# A minibinder against a BEN domain-containing protein

The target is a BEN domain-containing protein from *Champsocephalus*.

Target sequence: MCNGQTITSLEASVSHLAAGEKDLLEVVKILALKVFSTDELRTHSLTGKKTCKVTPGDPRPALDQARFQQLEQQVRKKCGVSHSTFMGKVQNLQKAMRKKSASE

Starting binder: SPGEAKRKLRKLLDKVKSKLSEDDFKEFEKENGDALAYVEILLNGDADEDDYKSAYKVLQIFYEEFLAKKNQ

Modelled complex:
Amino acid sequence: MCNGQTITSLEASVSHLAAGEKDLLEVVKILALKVFSTDELRTHSLTGKKTCKVTPGDPRPALDQARFQQLEQQVRKKCGVSHSTFMGKVQNLQKAMRKKSASE
Amino acid sequence: SPGEAKRKLRKLLDKVKSKLSEDDFKEFEKENGDALAYVEILLNGDADEDDYKSAYKVLQIFYEEFLAKKNQ
Repeated sequence: MCNGQTITSLEASVSHLAAGEKDLLEVVKILALKVFSTDELRTHSLTGKKTCKVTPGDPRPALDQARFQQLEQQVRKKCGVSHSTFMGKVQNLQKAMRKKSASE
Repeated sequence: SPGEAKRKLRKLLDKVKSKLSEDDFKEFEKENGDALAYVEILLNGDADEDDYKSAYKVLQIFYEEFLAKKNQ
């Protein structure tokens, strides 16, 4: 049950949250954690674009792009935010997850 | 304050654990394991106030969804 989400299921998960930016963080977190596992979010890049940091010996694969586009569509439909605002929120979520695992 | 928001998040997690039976919490954990893992990451580190507040609301929503399903 954890590995697949329908558009209807995703819309239902945030249907009671405010549209616009008021509940943006909640919408992003709820939907990202329903679409992707915590492990996927920690270990993958969002789009596979080159970054200034490259993990030696094991480059990060991109998240499944079909699911990622679905996530973006639902967040932006609900919250009315730009692509760059959406990307920034997901990147901050990834950073929070990675920072804890790297805090040794 | 981040510290107050963190304490509220921990209190909600503790409430979820205490209000559910062992079997129900295992089921909750099975269904919402990624959300619980994220909450634990935040509680074991330092995050800003908004991260703790949003995680609180997220956990509350998942808990309420679980209760609604169990009460059917």

Every structure and every judgment of binding here comes from computed prediction, and none from measurement.

## The second and third helices

The first variant changes the binder's alanine 37 to glutamate and isoleucine 61 to valine, and is predicted to bind more tightly. Ala37, on the second helix, only grazes the target's Thr38. The longer, acidic Glu37 packs against that threonine, hydrogen-bonds to it and forms a salt bridge with the target's Arg42. On the third helix, Val61 keeps the isoleucine's contacts with the target's His16 and Ile30 but no longer reaches Leu17. Both edits are carried forward.

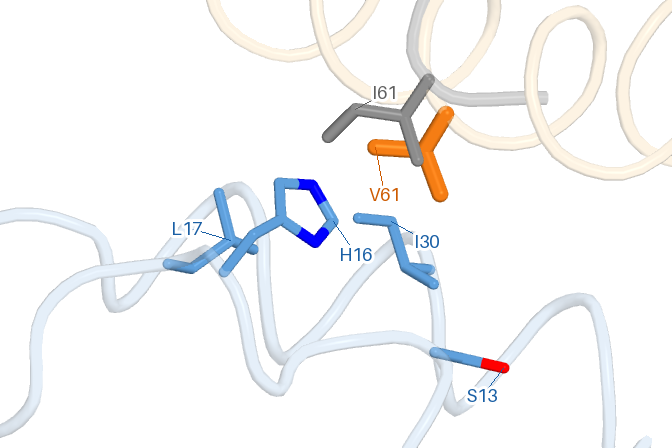
Isoleucine 61 to valine, with the old side chain in gray, the new one in orange, and the target's Ser13, His16, Leu17 and Ile30 in blue. The close-ups each come from a single predicted structure, whose polar contacts are dashed; a bond that most other predictions lack is treated as absent in the text.

With isoleucine 41 to valine and phenylalanine 62 to arginine, predicted binding is greatly reduced from that of the best design so far. Ile41 rests against the target's Lys100, and Phe62 against its Ile30, Leu33 and Lys34. The variant has no reliable docking position, so its contacts are unknown. Valine shortens one nonpolar side chain, while arginine brings positive charge to a greasy patch edged by lysine; either could be costly.

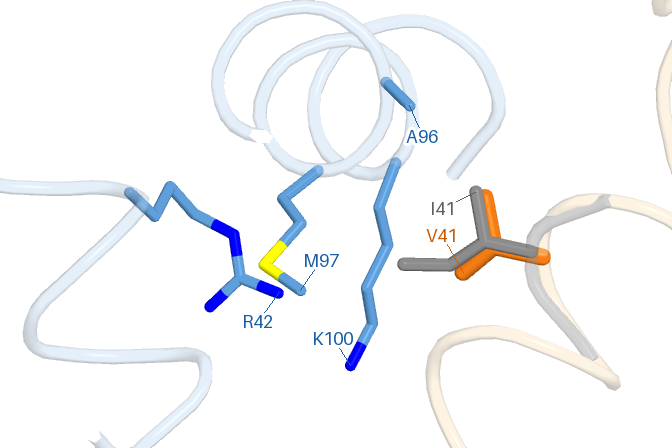
Isoleucine 41 to valine, overlaid on the earlier design's pose, with the target's Arg42, Ala96, Met97 and Lys100.

Changing aspartate 34 to serine, isoleucine 41 to methionine and glutamate 65 to arginine is predicted to be very harmful. The binder's Asp34 hydrogen-bonds to the side chain and backbone of the target's Thr38, and Glu65 bonds to the target's Ser13 and pairs with its Lys34. No dependable complex emerges. Serine may be too short, methionine too flexible, or arginine repelled by the lysine.

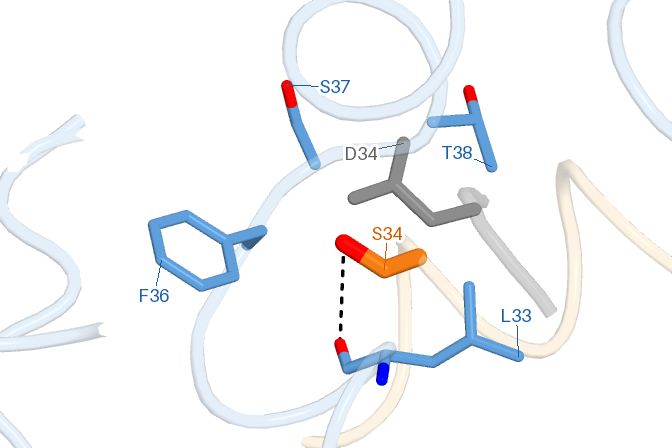
Aspartate 34 to serine, with the target's Leu33, Phe36, Ser37 and Thr38.

Proline 2 to lysine, together with valine 61 to isoleucine, leaves predicted binding about unchanged. Position 2, on the first helix, has no lasting contact with the target in either form. Ile61 regains the target's Leu17 to no evident benefit, which suggests that Glu37 accounts for the first variant's gain. The best design so far keeps Pro2 and Val61.

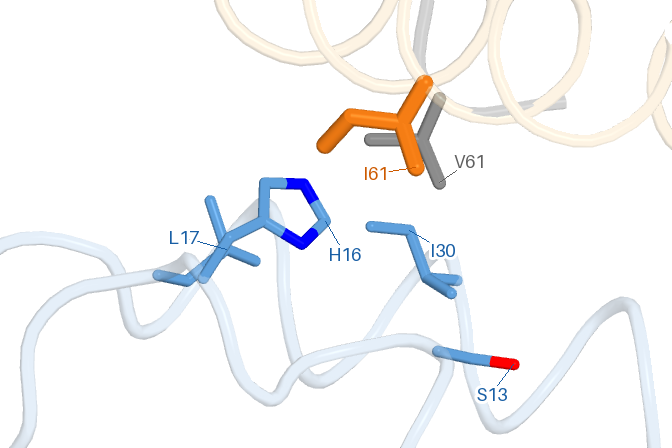
Valine 61 to isoleucine, with the target's Ser13, His16, Leu17 and Ile30.

A variant with isoleucine 41 to aspartate and aspartate 51 to tyrosine is predicted to bind far more weakly. It cannot be placed on the target with confidence. Tyrosine has no charge to sustain the salt bridge from the binder's Asp51 to the target's Lys29. Aspartate might seem a natural partner for the target's Lys100, but it gives up the hydrocarbon surface with which Ile41 packs there.

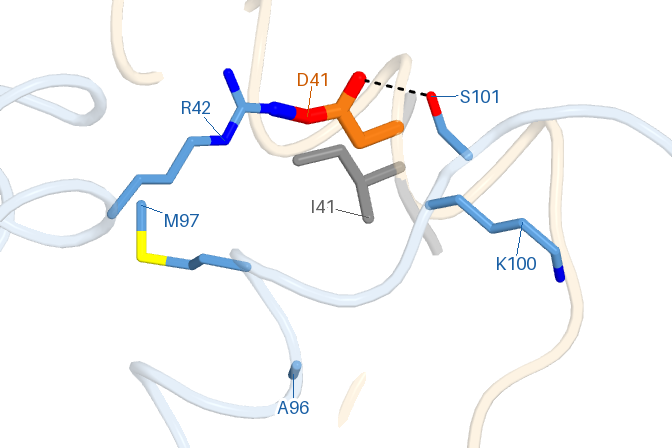
Isoleucine 41 to aspartate, with the target's Arg42, Ala96, Met97, Lys100 and Ser101.

Predicted binding is also sharply reduced by isoleucine 41 to valine with phenylalanine 62 to tryptophan, and the binding geometry is uncertain. Tryptophan preserves aromatic character, but its double ring may crowd the target's Ile30, Leu33 and Lys34. Since both variants that alter Phe62 also carry Val41, the shortened side chain at 41 could equally explain both losses.

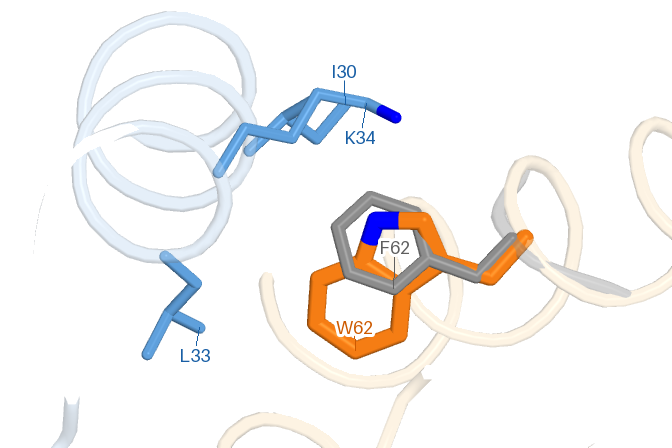
Phenylalanine 62 to tryptophan, superimposed on the earlier design's pose, with the target's Ile30, Leu33 and Lys34.

The pairing of glutamate 37 to tryptophan and valine 61 to tyrosine is predicted to be highly harmful, and yields no trustworthy arrangement. Tryptophan removes the carboxylate that engages the target's Thr38 and Arg42. Tyrosine puts a large ring where a compact side chain meets the target's His16 and Ile30. Lost polar bonds and excess bulk are both plausible causes.

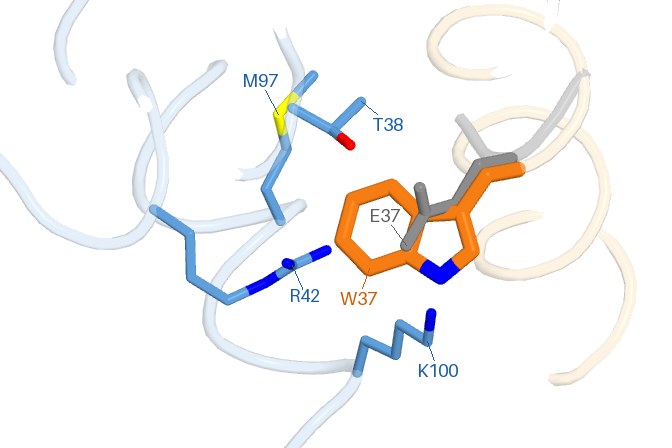
Glutamate 37 to tryptophan, set on the earlier design's pose, with the target's Thr38, Arg42, Met97 and Lys100.

With aspartate 51 to glutamate and valine 61 to leucine, the binder is predicted to bind much more weakly. Both edits are conservative, yet the docking becomes unreliable. Glutamate retains the charge that pairs with the target's Lys29, at a longer reach. Leucine branches farther from the backbone than valine or isoleucine and may fit differently against the target's His16 and Ile30. The old contacts do not settle which matters.

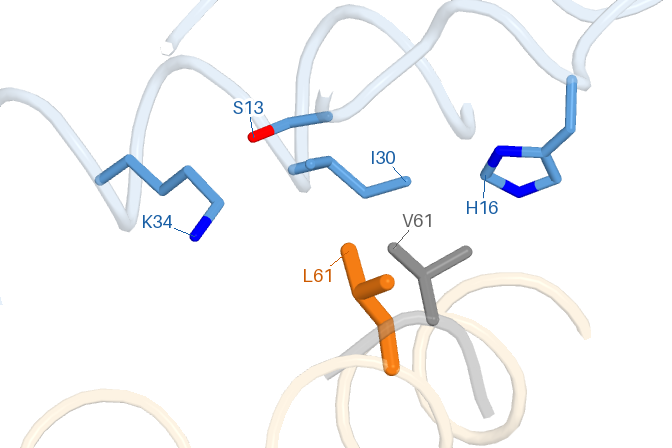
Valine 61 to leucine, with the target's Ser13, His16, Ile30 and Lys34.

## The connecting loop and its flanking helices

Alanine 47 to glutamine, combined with phenylalanine 62 to leucine, is predicted to be helpful. Ala47, in the loop between the second and third helices, makes no regular contact with the target. Gln47 reaches across to hydrogen-bond with the backbone of the target's Ala96 and lie against Lys99. Leu62 only brushes the target's Ile30 and Lys34, so the phenylalanine's fuller packing appears dispensable.

Elsewhere, the binder's Lys57 gains a salt bridge to the target's Asp23, Asp34 packs against the target's Leu33, and Val58 against its Glu26, while the binder's Glu65 loses its bridge to Lys34. The gain could come from the loop contact or from this resettling. This variant becomes the best design so far.

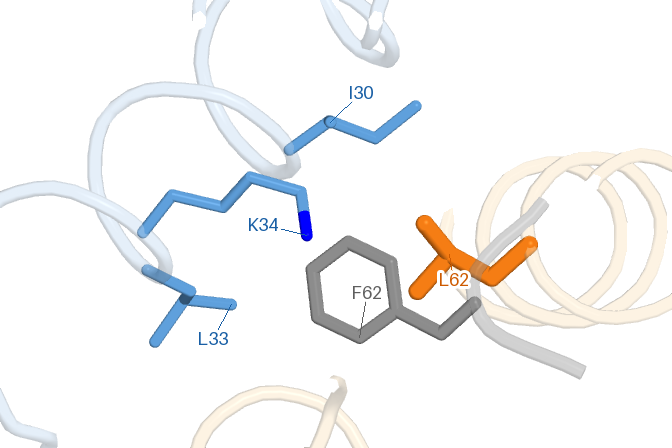
Phenylalanine 62 to leucine, with the target's Ile30, Leu33 and Lys34.

Replacing two acids, aspartate 34 to methionine and glutamate 65 to tyrosine, is predicted to be harmless. Met34 still lies against the target's Leu33 and Ser37 but lacks the hydrogen bond to the backbone of its Thr38. Tyr65 packs against the target's Ala12 and His16, where glutamate merely skims Ala12. The binder's Asp51 loses its salt bridge to the target's Lys29, while Glu31 and Ser54 gain hydrogen bonds to the target's Lys34 and Glu26, respectively. Gains and losses may cancel, and neither edit is retained.

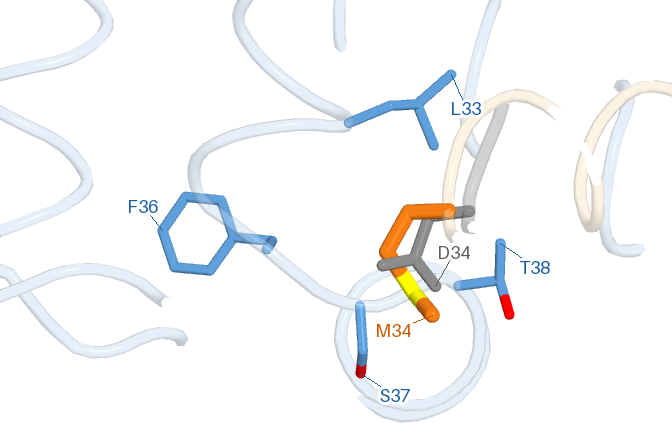
Aspartate 34 to methionine, with the target's Leu33, Phe36, Ser37 and Thr38.

## The face against the target's Lys29 and Ile30

Predicted binding is heavily reduced by glycine 45 to tryptophan, serine 54 to asparagine and valine 61 to aspartate, with no convincing complex. Gly45 sits in the loop, just touching the target's Lys100, and tryptophan would demand more room and restrict the backbone. Ser54 fits against the target's Leu25 and hydrogen-bonds to its Lys29, a spot asparagine may overfill. Asp61 would press a charge against the target's nonpolar Ile30.

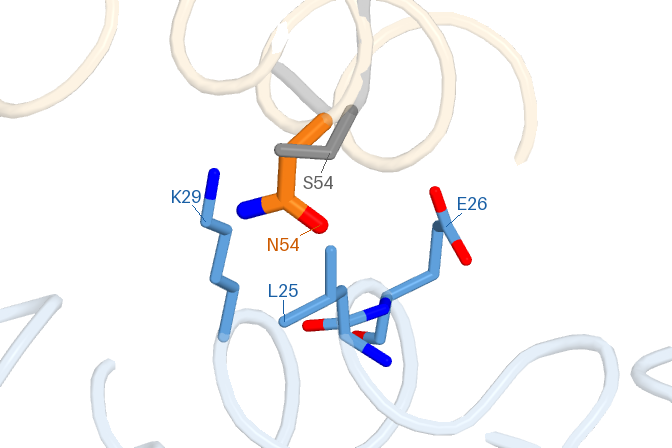
Serine 54 to asparagine, overlaid on the earlier design's pose, with the target's Leu25, Glu26 and Lys29.

The variant with glutamate 31 to asparagine and alanine 55 to lysine is predicted to bind far more weakly, and its placement is doubtful. The binder's Glu31 has no persistent target contact in the best design so far, whereas Ala55 lightly touches the target's Lys29. A long, positive side chain beside that lysine is the likelier problem, though it is not tested alone.

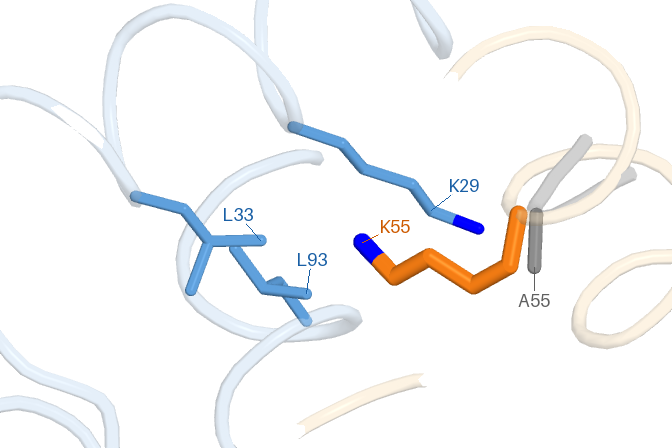
Alanine 55 to lysine, superimposed on the earlier design's pose, with the target's Lys29, Leu33 and Leu93.

Lysine 57 to tyrosine with glutamate 65 to aspartate is predicted to be very harmful, leaving no credible docking position. The binder's Lys57 suits an acidic patch, bridging to the target's Asp23 and lying along its Glu26, and tyrosine cannot supply that charge. Glu65 has only a glancing contact to lose, although aspartate is less favorable in a helix.

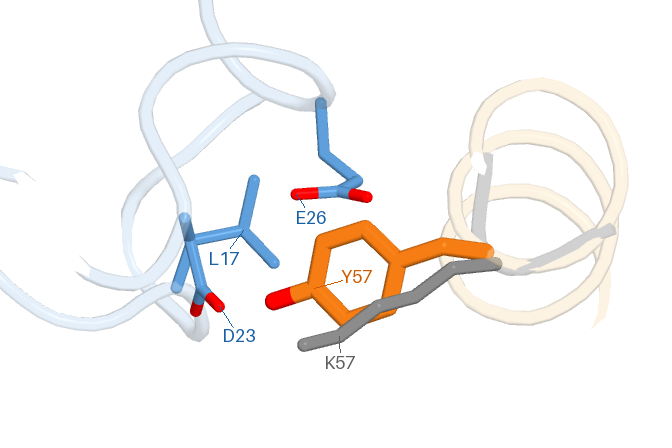
Lysine 57 to tyrosine, set on the earlier design's pose, with the target's Leu17, Asp23 and Glu26.

When lysine 57 to arginine accompanies valine 58 to tyrosine and glutamate 65 to alanine, predicted binding is again greatly reduced. The variant's contacts cannot be established. Arginine preserves the positive charge facing the target's Asp23, and alanine removes little contact. Suspicion therefore falls on Tyr58, since the compact valine nestles among the target's Glu26, Lys29 and Ile30, probably with little room for a ring.

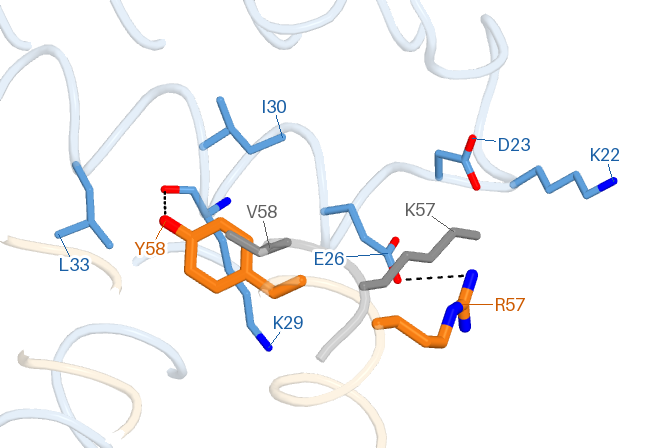
Valine 58 to tyrosine and lysine 57 to arginine, with the target's Asp23, Glu26, Lys29, Ile30 and Leu33.

A binder carrying glutamate 31 to glutamine, tyrosine 38 to glutamate and asparagine 44 to glutamate is predicted to bind much more weakly, without a well-defined complex. Its Tyr38 normally hydrogen-bonds to the target's Lys29 and packs against Lys29, Leu33, Leu93 and Met97. Glutamate could attract the lysine but would poorly replace a ring on that nonpolar surface. The binder's Glu31 has no stable contact to lose, while Asn44 has a hydrogen bond to the target's Lys100, involving backbone, that might also be disturbed.

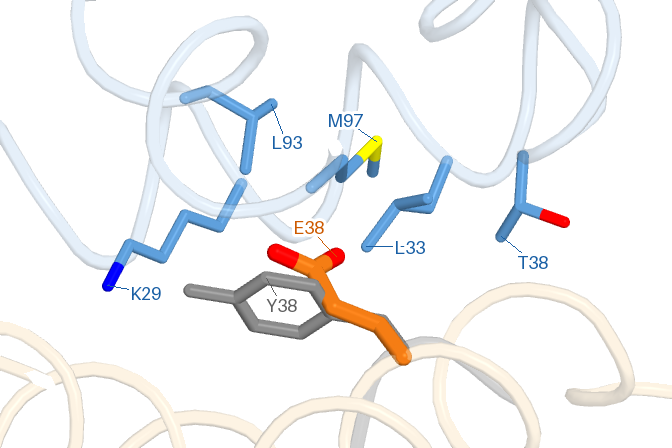
Tyrosine 38 to glutamate, overlaid on the earlier design's pose, with the target's Lys29, Leu33, Thr38, Leu93 and Met97.

Glutamate 37 to serine and serine 54 to glutamate are together predicted to be highly harmful, and no reliable fit is found. Ser37 may fall short of the target's Thr38, to which glutamate hydrogen-bonds. Glu54 would bring bulk to the serine's place beside the target's Leu25 and Lys29, and negative charge near its Glu26.

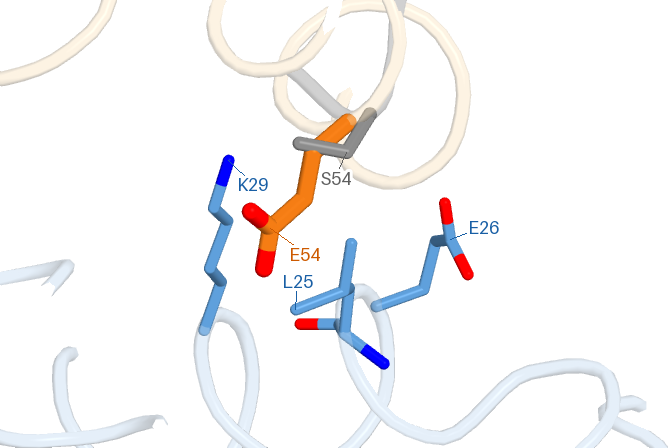
Serine 54 to glutamate, superimposed on the earlier design's pose, with the target's Leu25, Glu26 and Lys29.

## The polar rim

With aspartate 34 to asparagine, aspartate 51 to glutamate and glutamate 65 to glutamine, predicted binding is improved. Asn34 trades a hydrogen bond to the backbone of the target's Thr38 for bonds to the backbone of Leu33 and Phe36; unlike a carboxylate, an amide can donate to carbonyl groups. Gln65 goes from glutamate's faint touch on the target's Ala12 to a hydrogen bond with the backbone of Ser13 and packing against Ser13 and His16. Glu51 keeps the bridge to the target's Lys29 and also reaches its Ala96.

Other contacts shift too, with the binder's Ile41 meeting the target's Thr38 and Ser54 bonding to its Glu26. No single edit can be credited, but the tolerance of Glu51 here points to Leu61 as the likelier liability in their earlier pairing. All three edits are carried forward.

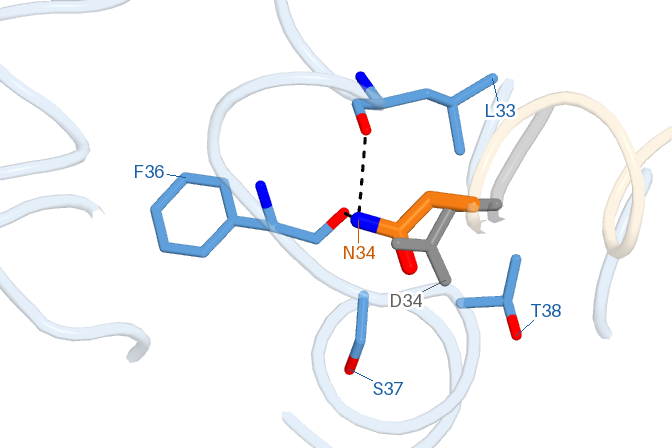
Aspartate 34 to asparagine, with the target's Leu33, Phe36, Ser37 and Thr38.

Lysine 26 to arginine, lysine 30 to arginine and asparagine 44 to glycine leave predicted binding essentially unchanged. All three lie on the binder's second helix and have no sustained target contact in the best design so far. The arginines add none, and Gly44 only grazes the target's Ser101. These edits are not kept.

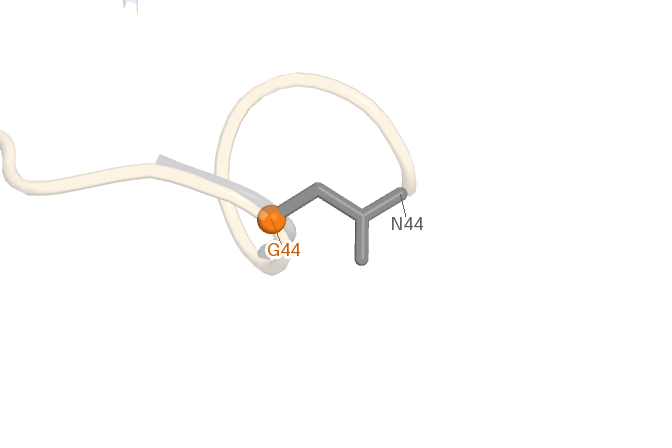
Asparagine 44 to glycine, with no target residue near enough to be drawn.

## The complete interface

The best design overall combines Asn34, Glu37, Gln47, Glu51, Val61, Leu62 and Gln65. It has a confidently modelled interface and is predicted to bind far more tightly than the starting binder.

Final binder: SPGEAKRKLRKLLDKVKSKLSEDDFKEFEKENGNALEYVEILLNGDQDEDEYKSAYKVLQVLYEQFLAKKNQ

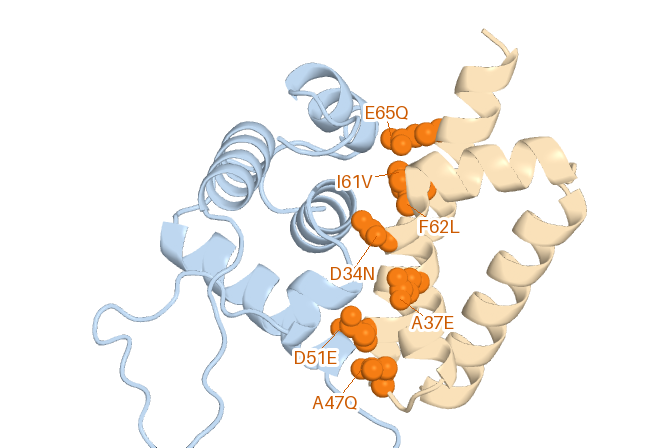
The final complex, with the target in pale blue, the binder in pale orange, and side chains that differ from the start as orange spheres.

The predictions favor a nonpolar center, although edits made in groups leave each position's share uncertain. The binder's Tyr38 covers the target's Leu33, Leu93 and Met97 while bonding to Lys29, and its Ile41 packs against the target's Thr38 and Met97. The target's Ile30 is met by modest hydrophobic side chains: valine at binder position 58, valine or isoleucine at 61, and leucine at 62.

Around that center, the predictions favor matched charges and neutral amides. An acid at binder position 51 pairs with the target's Lys29, Lys57 pairs with its Asp23, and Glu37 bonds to its Thr38, though the early bridge to Arg42 does not persist. The binder's Asn34, Gln47 and Gln65 each hydrogen-bond to target backbone.

The predictions argue against larger side chains at binder positions 54, 55 and 58, against leucine, tyrosine or aspartate at 61, and against replacing Tyr38 or Ile41. They likewise disfavor giving up the charges at 37, 51 and 57, and show no gain from editing positions that lack steady contact unless the new side chain reaches well onto the target.